Q: A tryptophan on one of the target's helices touches more binder side chains than any other residue of the site. The target is a DUF2383 domain-containing protein from Phyllobacteriaceae, possibly just one domain, and the binder is an 84-residue helical minibinder.

Target: MMMQPPDDPKIKRDERLSELATLQVRHTDAANGYDAGLESANATMDPVLRRLSDMHRDCAEQTARILVAHGGEPDPDGSWLSWVHRSVMVARGMIDGLGADVIPGLIDGEKRVLEQLDRVLEQTHWTDVDRNALIGQRDRIEAEIAELNAMKADTGGATS

Starting binder: PSLKEIYKAIYKLGKTIIELMRKLVEGSPNSEKKAELVEKYAKKMRKEFEEVEKKGLTKENLNKLLDKIEKIAEDFDEEFDKIR

Structure prediction before any mutation:
């Protein structure tokens, strides 16, 4: 009996999807956190938090569709850890409101999502369509970080 | 809100995190070993609040406390998942 090499080598689906599933949770957690922050946001930060929440909801939905297409299961409510991160973000905002600067915390939060997204993109088994969708998420997050950095520089009086 | 009011909110957050840890244990297998894990992190949490109360309620100390709380939750989550 002669063994044929597989055209598409067998891959453990759950190992390949775990980073993507985590990314979906990170997006959901971020959106939920920004929504919670809107309840205590000031007028200056309200549009920033809305935009970040909307972006992460869009990305969470996109990631969930990729998960389902590959047999994965998204978590639309996020994790218990997401509640913790949201609550810490709100508390940092209260502290920074005493000093009037919440932007570094927002940048840090976005960078954590970027780190998870980078782990997903390091995997080589995505189709071009799915990879391009994930790169699009990276581009959106990088644009938001650039915008947040520009806001931070304006309050410091710096020119770039 | 004042630093004291913010601290009270953070204190309630810490208590709620431990309560959620206990609920996670109730819903999963290997509950005895996971209950020991909760106690480990409850002690760490209590120590962090005691340290801040000793050092004083400043903006810097509250931010550091939040860093520690977040780390505690992240570390618990990672160890909890390994006990499957």

How do they fit together?

A: All structures and binding outcomes here are computed, not measured. The binder's first and third helices surround that tryptophan, Trp80, and cover a nonpolar strip of the target running through Trp83, Val84 and Val88 to Ile95. The third helix also meets the target's His85, Arg92 and Arg112.

Q: The binder's Ala73 rests against the target's Trp80 and Val84. What does p.Ala73Glu do?

A: Computed binding goes down sharply, and no reliable docking arrangement emerges. A larger, charged side chain probably cannot fit this close-packed, nonpolar spot.

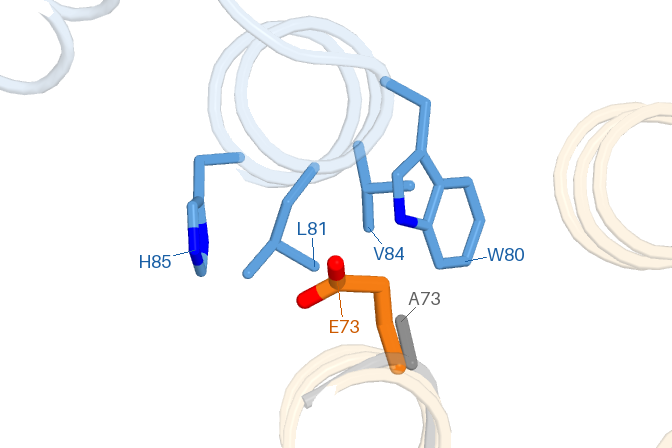
The p.Ala73Glu edit overlaid on the earlier pose near Trp80 and Val84, with the old side chain gray, the new one orange and target residues blue. In every panel, a dashed line is a polar contact in that particular model; some don't hold up in repeat predictions, and the text doesn't count them.

Q: What about p.Leu13Ile? The leucine lies against the target's Trp83, Ser87 and Val88.

A: The design performs about equally in silico. Isoleucine keeps Trp83 and Ser87 and trades Val88 for the target's Met2, so either nonpolar shape seems to serve.

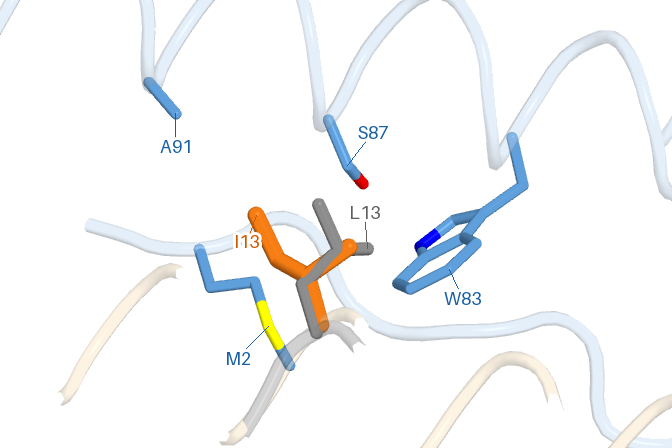
The p.Leu13Ile edit with target Met2, Trp83 and Ser87.

Q: The binder's Leu24 touches the target's Trp80. How does p.Leu24Met fare?

A: Computed binding holds steady. Methionine covers the same ring, and the binder's Glu74 adds a hydrogen bond to the target's His85 without evident benefit.

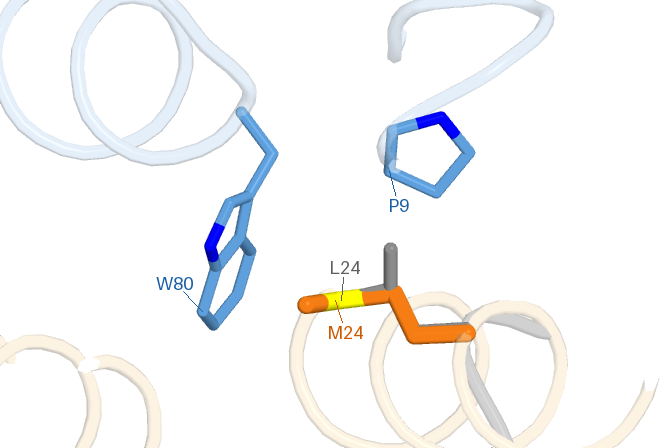
The p.Leu24Met edit with target Pro9 and Trp80.

Q: The binder's Lys71 has no lasting contact with the target. What follows from p.Lys71Arg?

A: It is predicted to boost binding greatly, and this design becomes the incumbent. Arginine forms a salt bridge with the target's Asp108 and lies against Arg112 despite their like charges. Its flat guanidinium group may bridge and stack in a way that lysine cannot. The binder's Glu78 also gains a bridge to the target's Arg119, while Glu70 loses its bridge to Arg112.

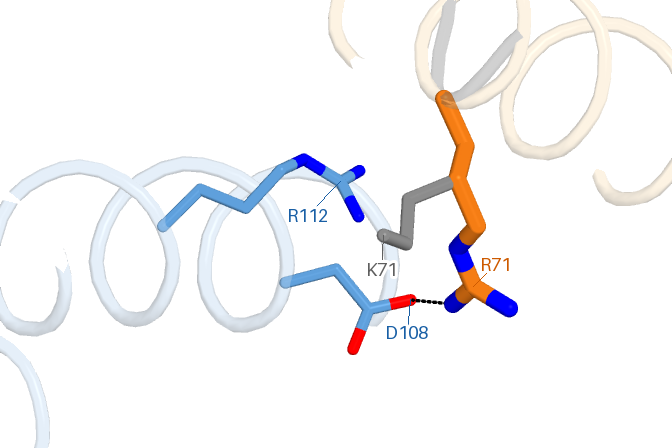
The p.Lys71Arg edit with target Asp108 and Arg112.

Q: The binder's Asp81 has no lasting target contact either. And p.Asp81Ser?

A: That design underperforms badly in silico. The binder shifts, serine grazes the target's Ile11 and Arg13, and the binder's Lys59 loses the salt bridge it makes to the target's Asp96 in the incumbent. The contacts leave it unclear why the aspartate matters.

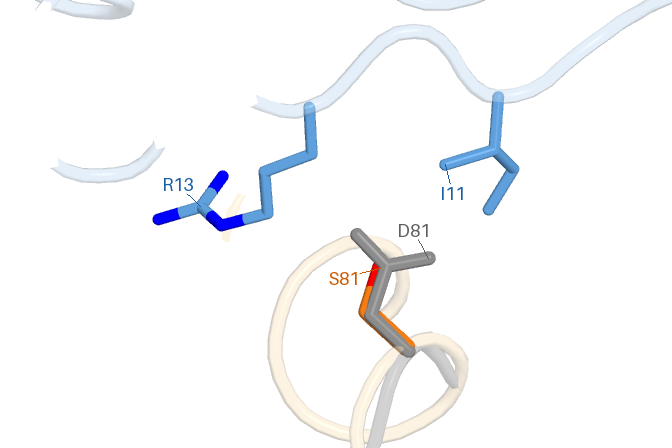
The p.Asp81Ser edit with target Ile11 and Arg13.

Q: The incumbent's Arg71 engages the target's Asp108 and Arg112. What happens with p.Arg71Gln?

A: Computed binding goes down. Neutral glutamine forms no salt bridge and only brushes Arg112. Since lysine also falls short, both arginine's charge and its shape probably count.

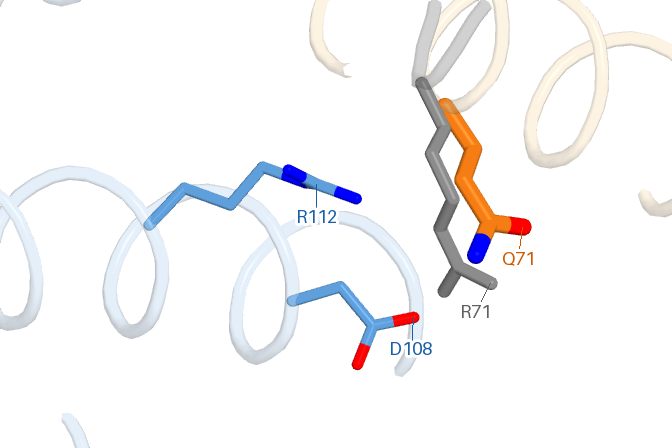
The p.Arg71Gln edit with target Asp108 and Arg112.

Q: The binder's Glu70 hydrogen-bonds to the target's His85, touches Val88 and pairs with Arg92. How about p.Glu70Asp?

A: Predicted binding is essentially unchanged. The shorter acid keeps the hydrogen bond and Val88 but gives up Arg92. That bridge looks dispensable, perhaps because the binder's Asp67 also pairs with this arginine.

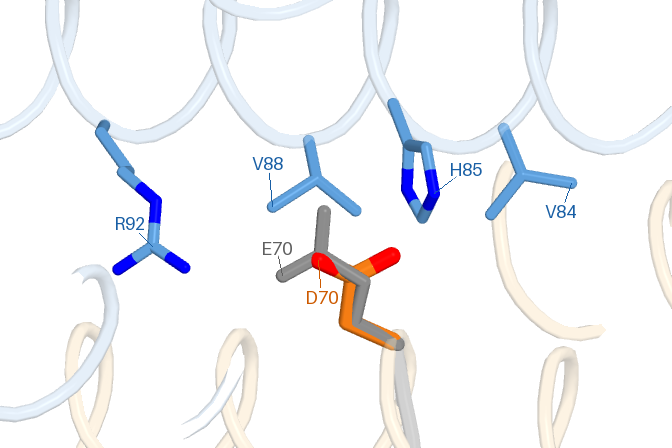
The p.Glu70Asp edit with target His85, Val88 and Arg92.

Q: Back at the binder's Ala73, against the target's Trp80 and Val84, what does p.Ala73Ile do?

A: It is predicted to diminish binding. Isoleucine touches Trp80 but not Val84, while the binder's Leu13 loses the target's Val88 and Arg71 stops resting on Arg112. With glutamate failing too, extra bulk here probably pushes the surfaces apart.

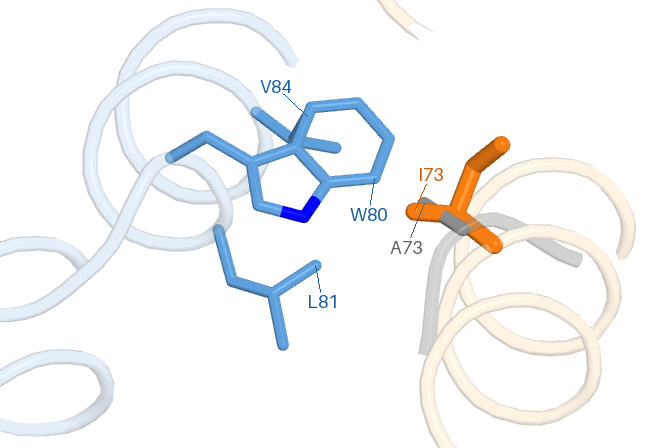
The p.Ala73Ile edit with target Trp80, Leu81 and Val84.

Q: The binder's Ala9 only grazes the target's Met94. What comes of p.Ala9Lys?

A: The design is level with the incumbent in silico. Lysine makes fuller contact with Met94, presumably through its hydrocarbon stem, but this seems to add little.

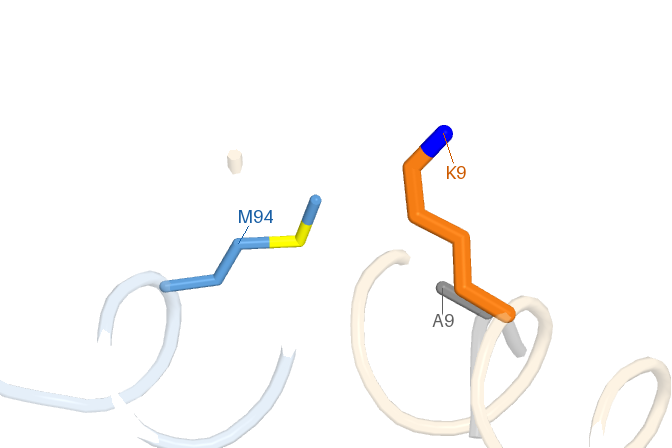
The p.Ala9Lys edit with target Met94.

Q: And p.Ile17Val, where the isoleucine meets the target's Trp80 and Val84?

A: Computed binding stays about the same. Valine, one carbon smaller, lets go of Val84 but keeps Trp80, which appears to be enough.

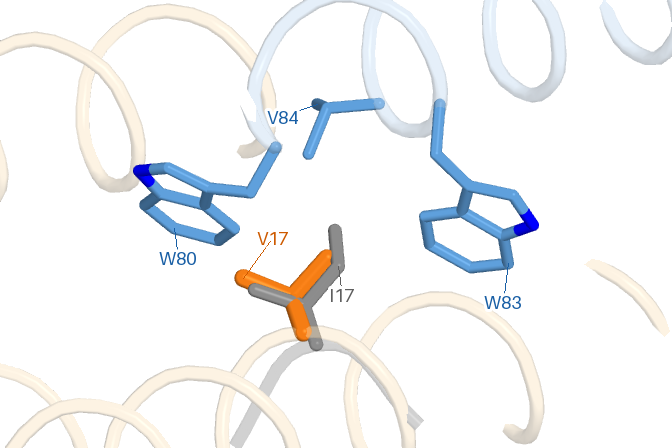
The p.Ile17Val edit with target Trp80, Trp83 and Val84.

Q: What does p.Asp81Gln do, again replacing an aspartate with no steady partner on the target?

A: Computed binding goes down steeply. Glutamine settles on the target's Ile11, the binder's first helix picks up the target's Pro5 and Pro6, and Lys59 again loses the target's Asp96. Serine and glutamine both remove a negative charge, which may help orient the binder near the target's basic residues, though no direct contact shows this.

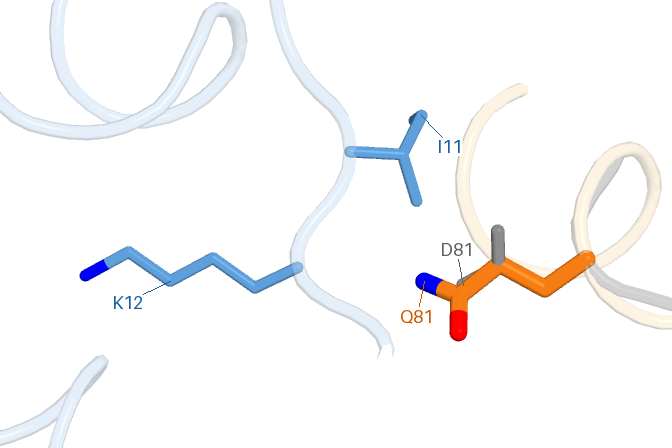
The p.Asp81Gln edit with target Ile11 and Lys12.

Q: The binder's Leu20 lies against both Trp80 and Trp83 of the target. What is the result of p.Leu20Ala?

A: It is predicted to diminish binding severely. Alanine keeps only Trp80, and although the binder's Ile17 now reaches Trp83, Leu13 loses the target's Val88. Leucine probably fills a space by the two rings that a methyl group leaves empty.

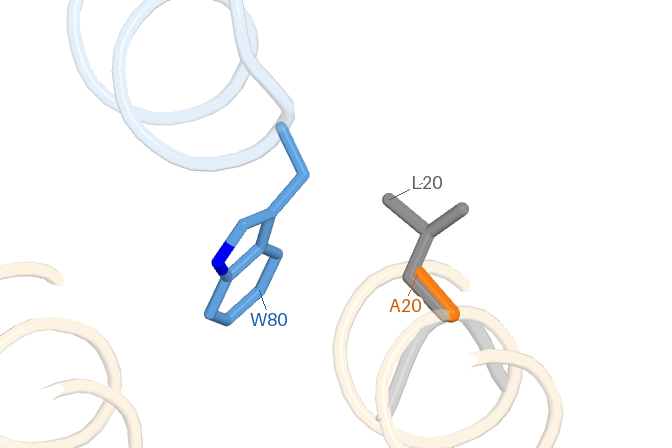
The p.Leu20Ala edit with target Trp80.

Q: The binder's Glu78 pairs with the target's Arg119. How does p.Glu78Asp compare?

A: There is no real change in computed binding. Aspartate keeps Arg119 and adds bridges to the target's Arg26 and Arg112. Such pairs may yield little because the charges must give up water to form them.

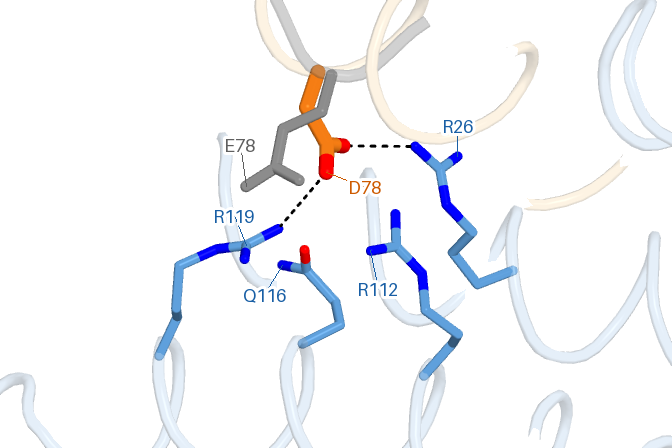
The p.Glu78Asp edit with target Arg26, Arg112 and Arg119.

Q: In the incumbent, Glu74 hydrogen-bonds to the target's His85 and pairs with Arg112. What about p.Glu74Asp?

A: The two designs are comparable in silico. Aspartate keeps Arg112 but loses His85, and the binder's Ala73 slips off the target's Trp80. Retaining the charge pair may be sufficient.

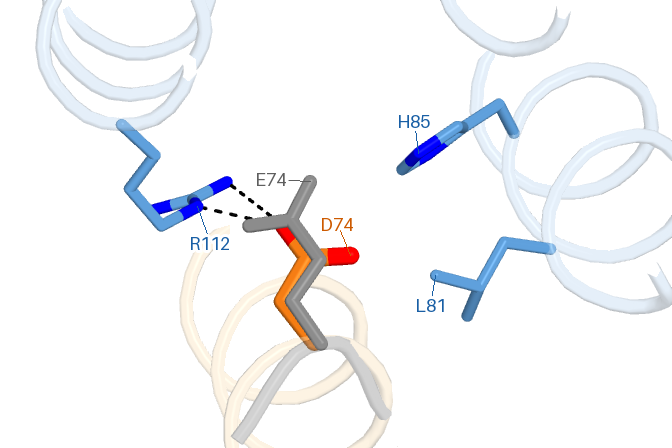
The p.Glu74Asp edit with target His85 and Arg112.

Q: What does p.Ala9Val do to the alanine's faint contact with the target's Met94?

A: Predicted binding hardly moves. Valine sits more firmly on Met94, as lysine does, which suggests a permissive position at the rim.

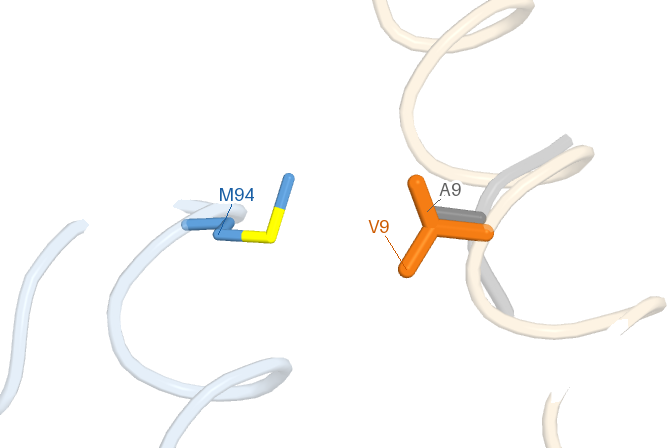
The p.Ala9Val edit with target Met94.

Q: The binder's Asn63 touches only the target's Ile95. How does p.Asn63Phe fare?

A: This design outperforms the incumbent in silico and replaces it. The ring keeps Ile95 and spreads over the target's Arg92, Asp96, Asp101 and Val102. It probably buries nonpolar surface, including the stems of charged side chains, that asparagine leaves uncovered.

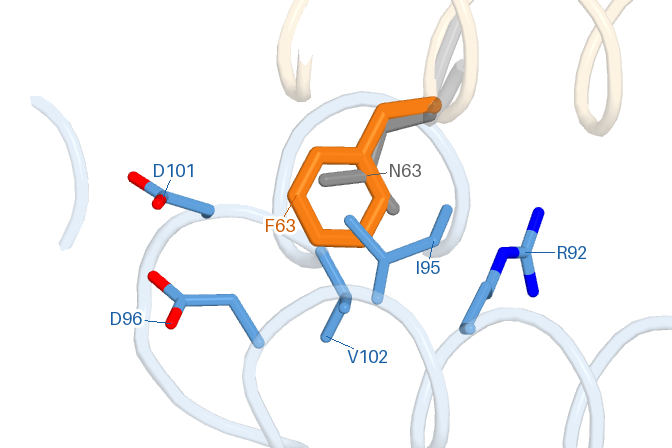
The p.Asn63Phe edit with target Arg92, Ile95, Asp96, Asp101 and Val102.

Q: Which design is best overall?

A: The one carrying p.Asn63Phe+p.Lys71Arg, which far outperforms the start in silico and has a confidently predicted interface. Arg71 is not among its steady contacts, however, so the explanation for that edit remains tentative.

Final binder: PSLKEIYKAIYKLGKTIIELMRKLVEGSPNSEKKAELVEKYAKKMRKEFEEVEKKGLTKENLFKLLDKIERIAEDFDEEFDKIR

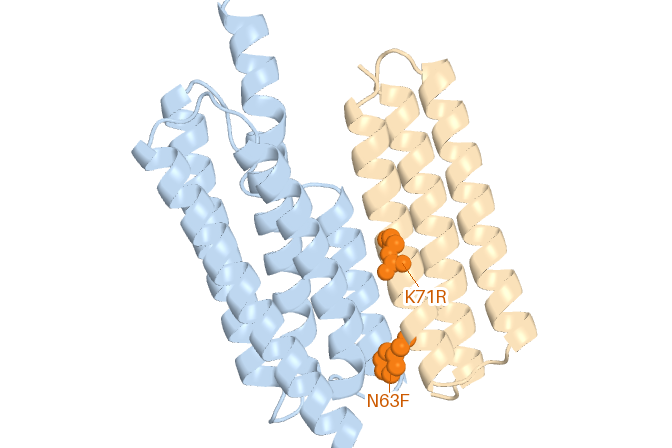
The final complex, with the target pale blue, the binder pale orange and the side chains changed from the start as orange spheres.

Q: What does this target want from a binder?

A: The predictions favor close nonpolar packing around the target's Trp80, Trp83 and Val84, with a substantial side chain such as leucine at binder position 20 and a small one such as alanine at 73. Similar hydrophobic residues are tolerated at 13, 17 and 24, and position 9 accepts varied chemistry.

They also favor an aromatic ring at binder position 63, by the target's Ile95 and Val102, and arginine at 71, near its Asp108 and Arg112. Either acid serves at binder positions 70, 74 and 78, facing the target's His85 and arginines, while 81 does best as aspartate despite lacking a steady partner. The changes to avoid are crowding 73, hollowing out 20, and neutralizing 71 or 81.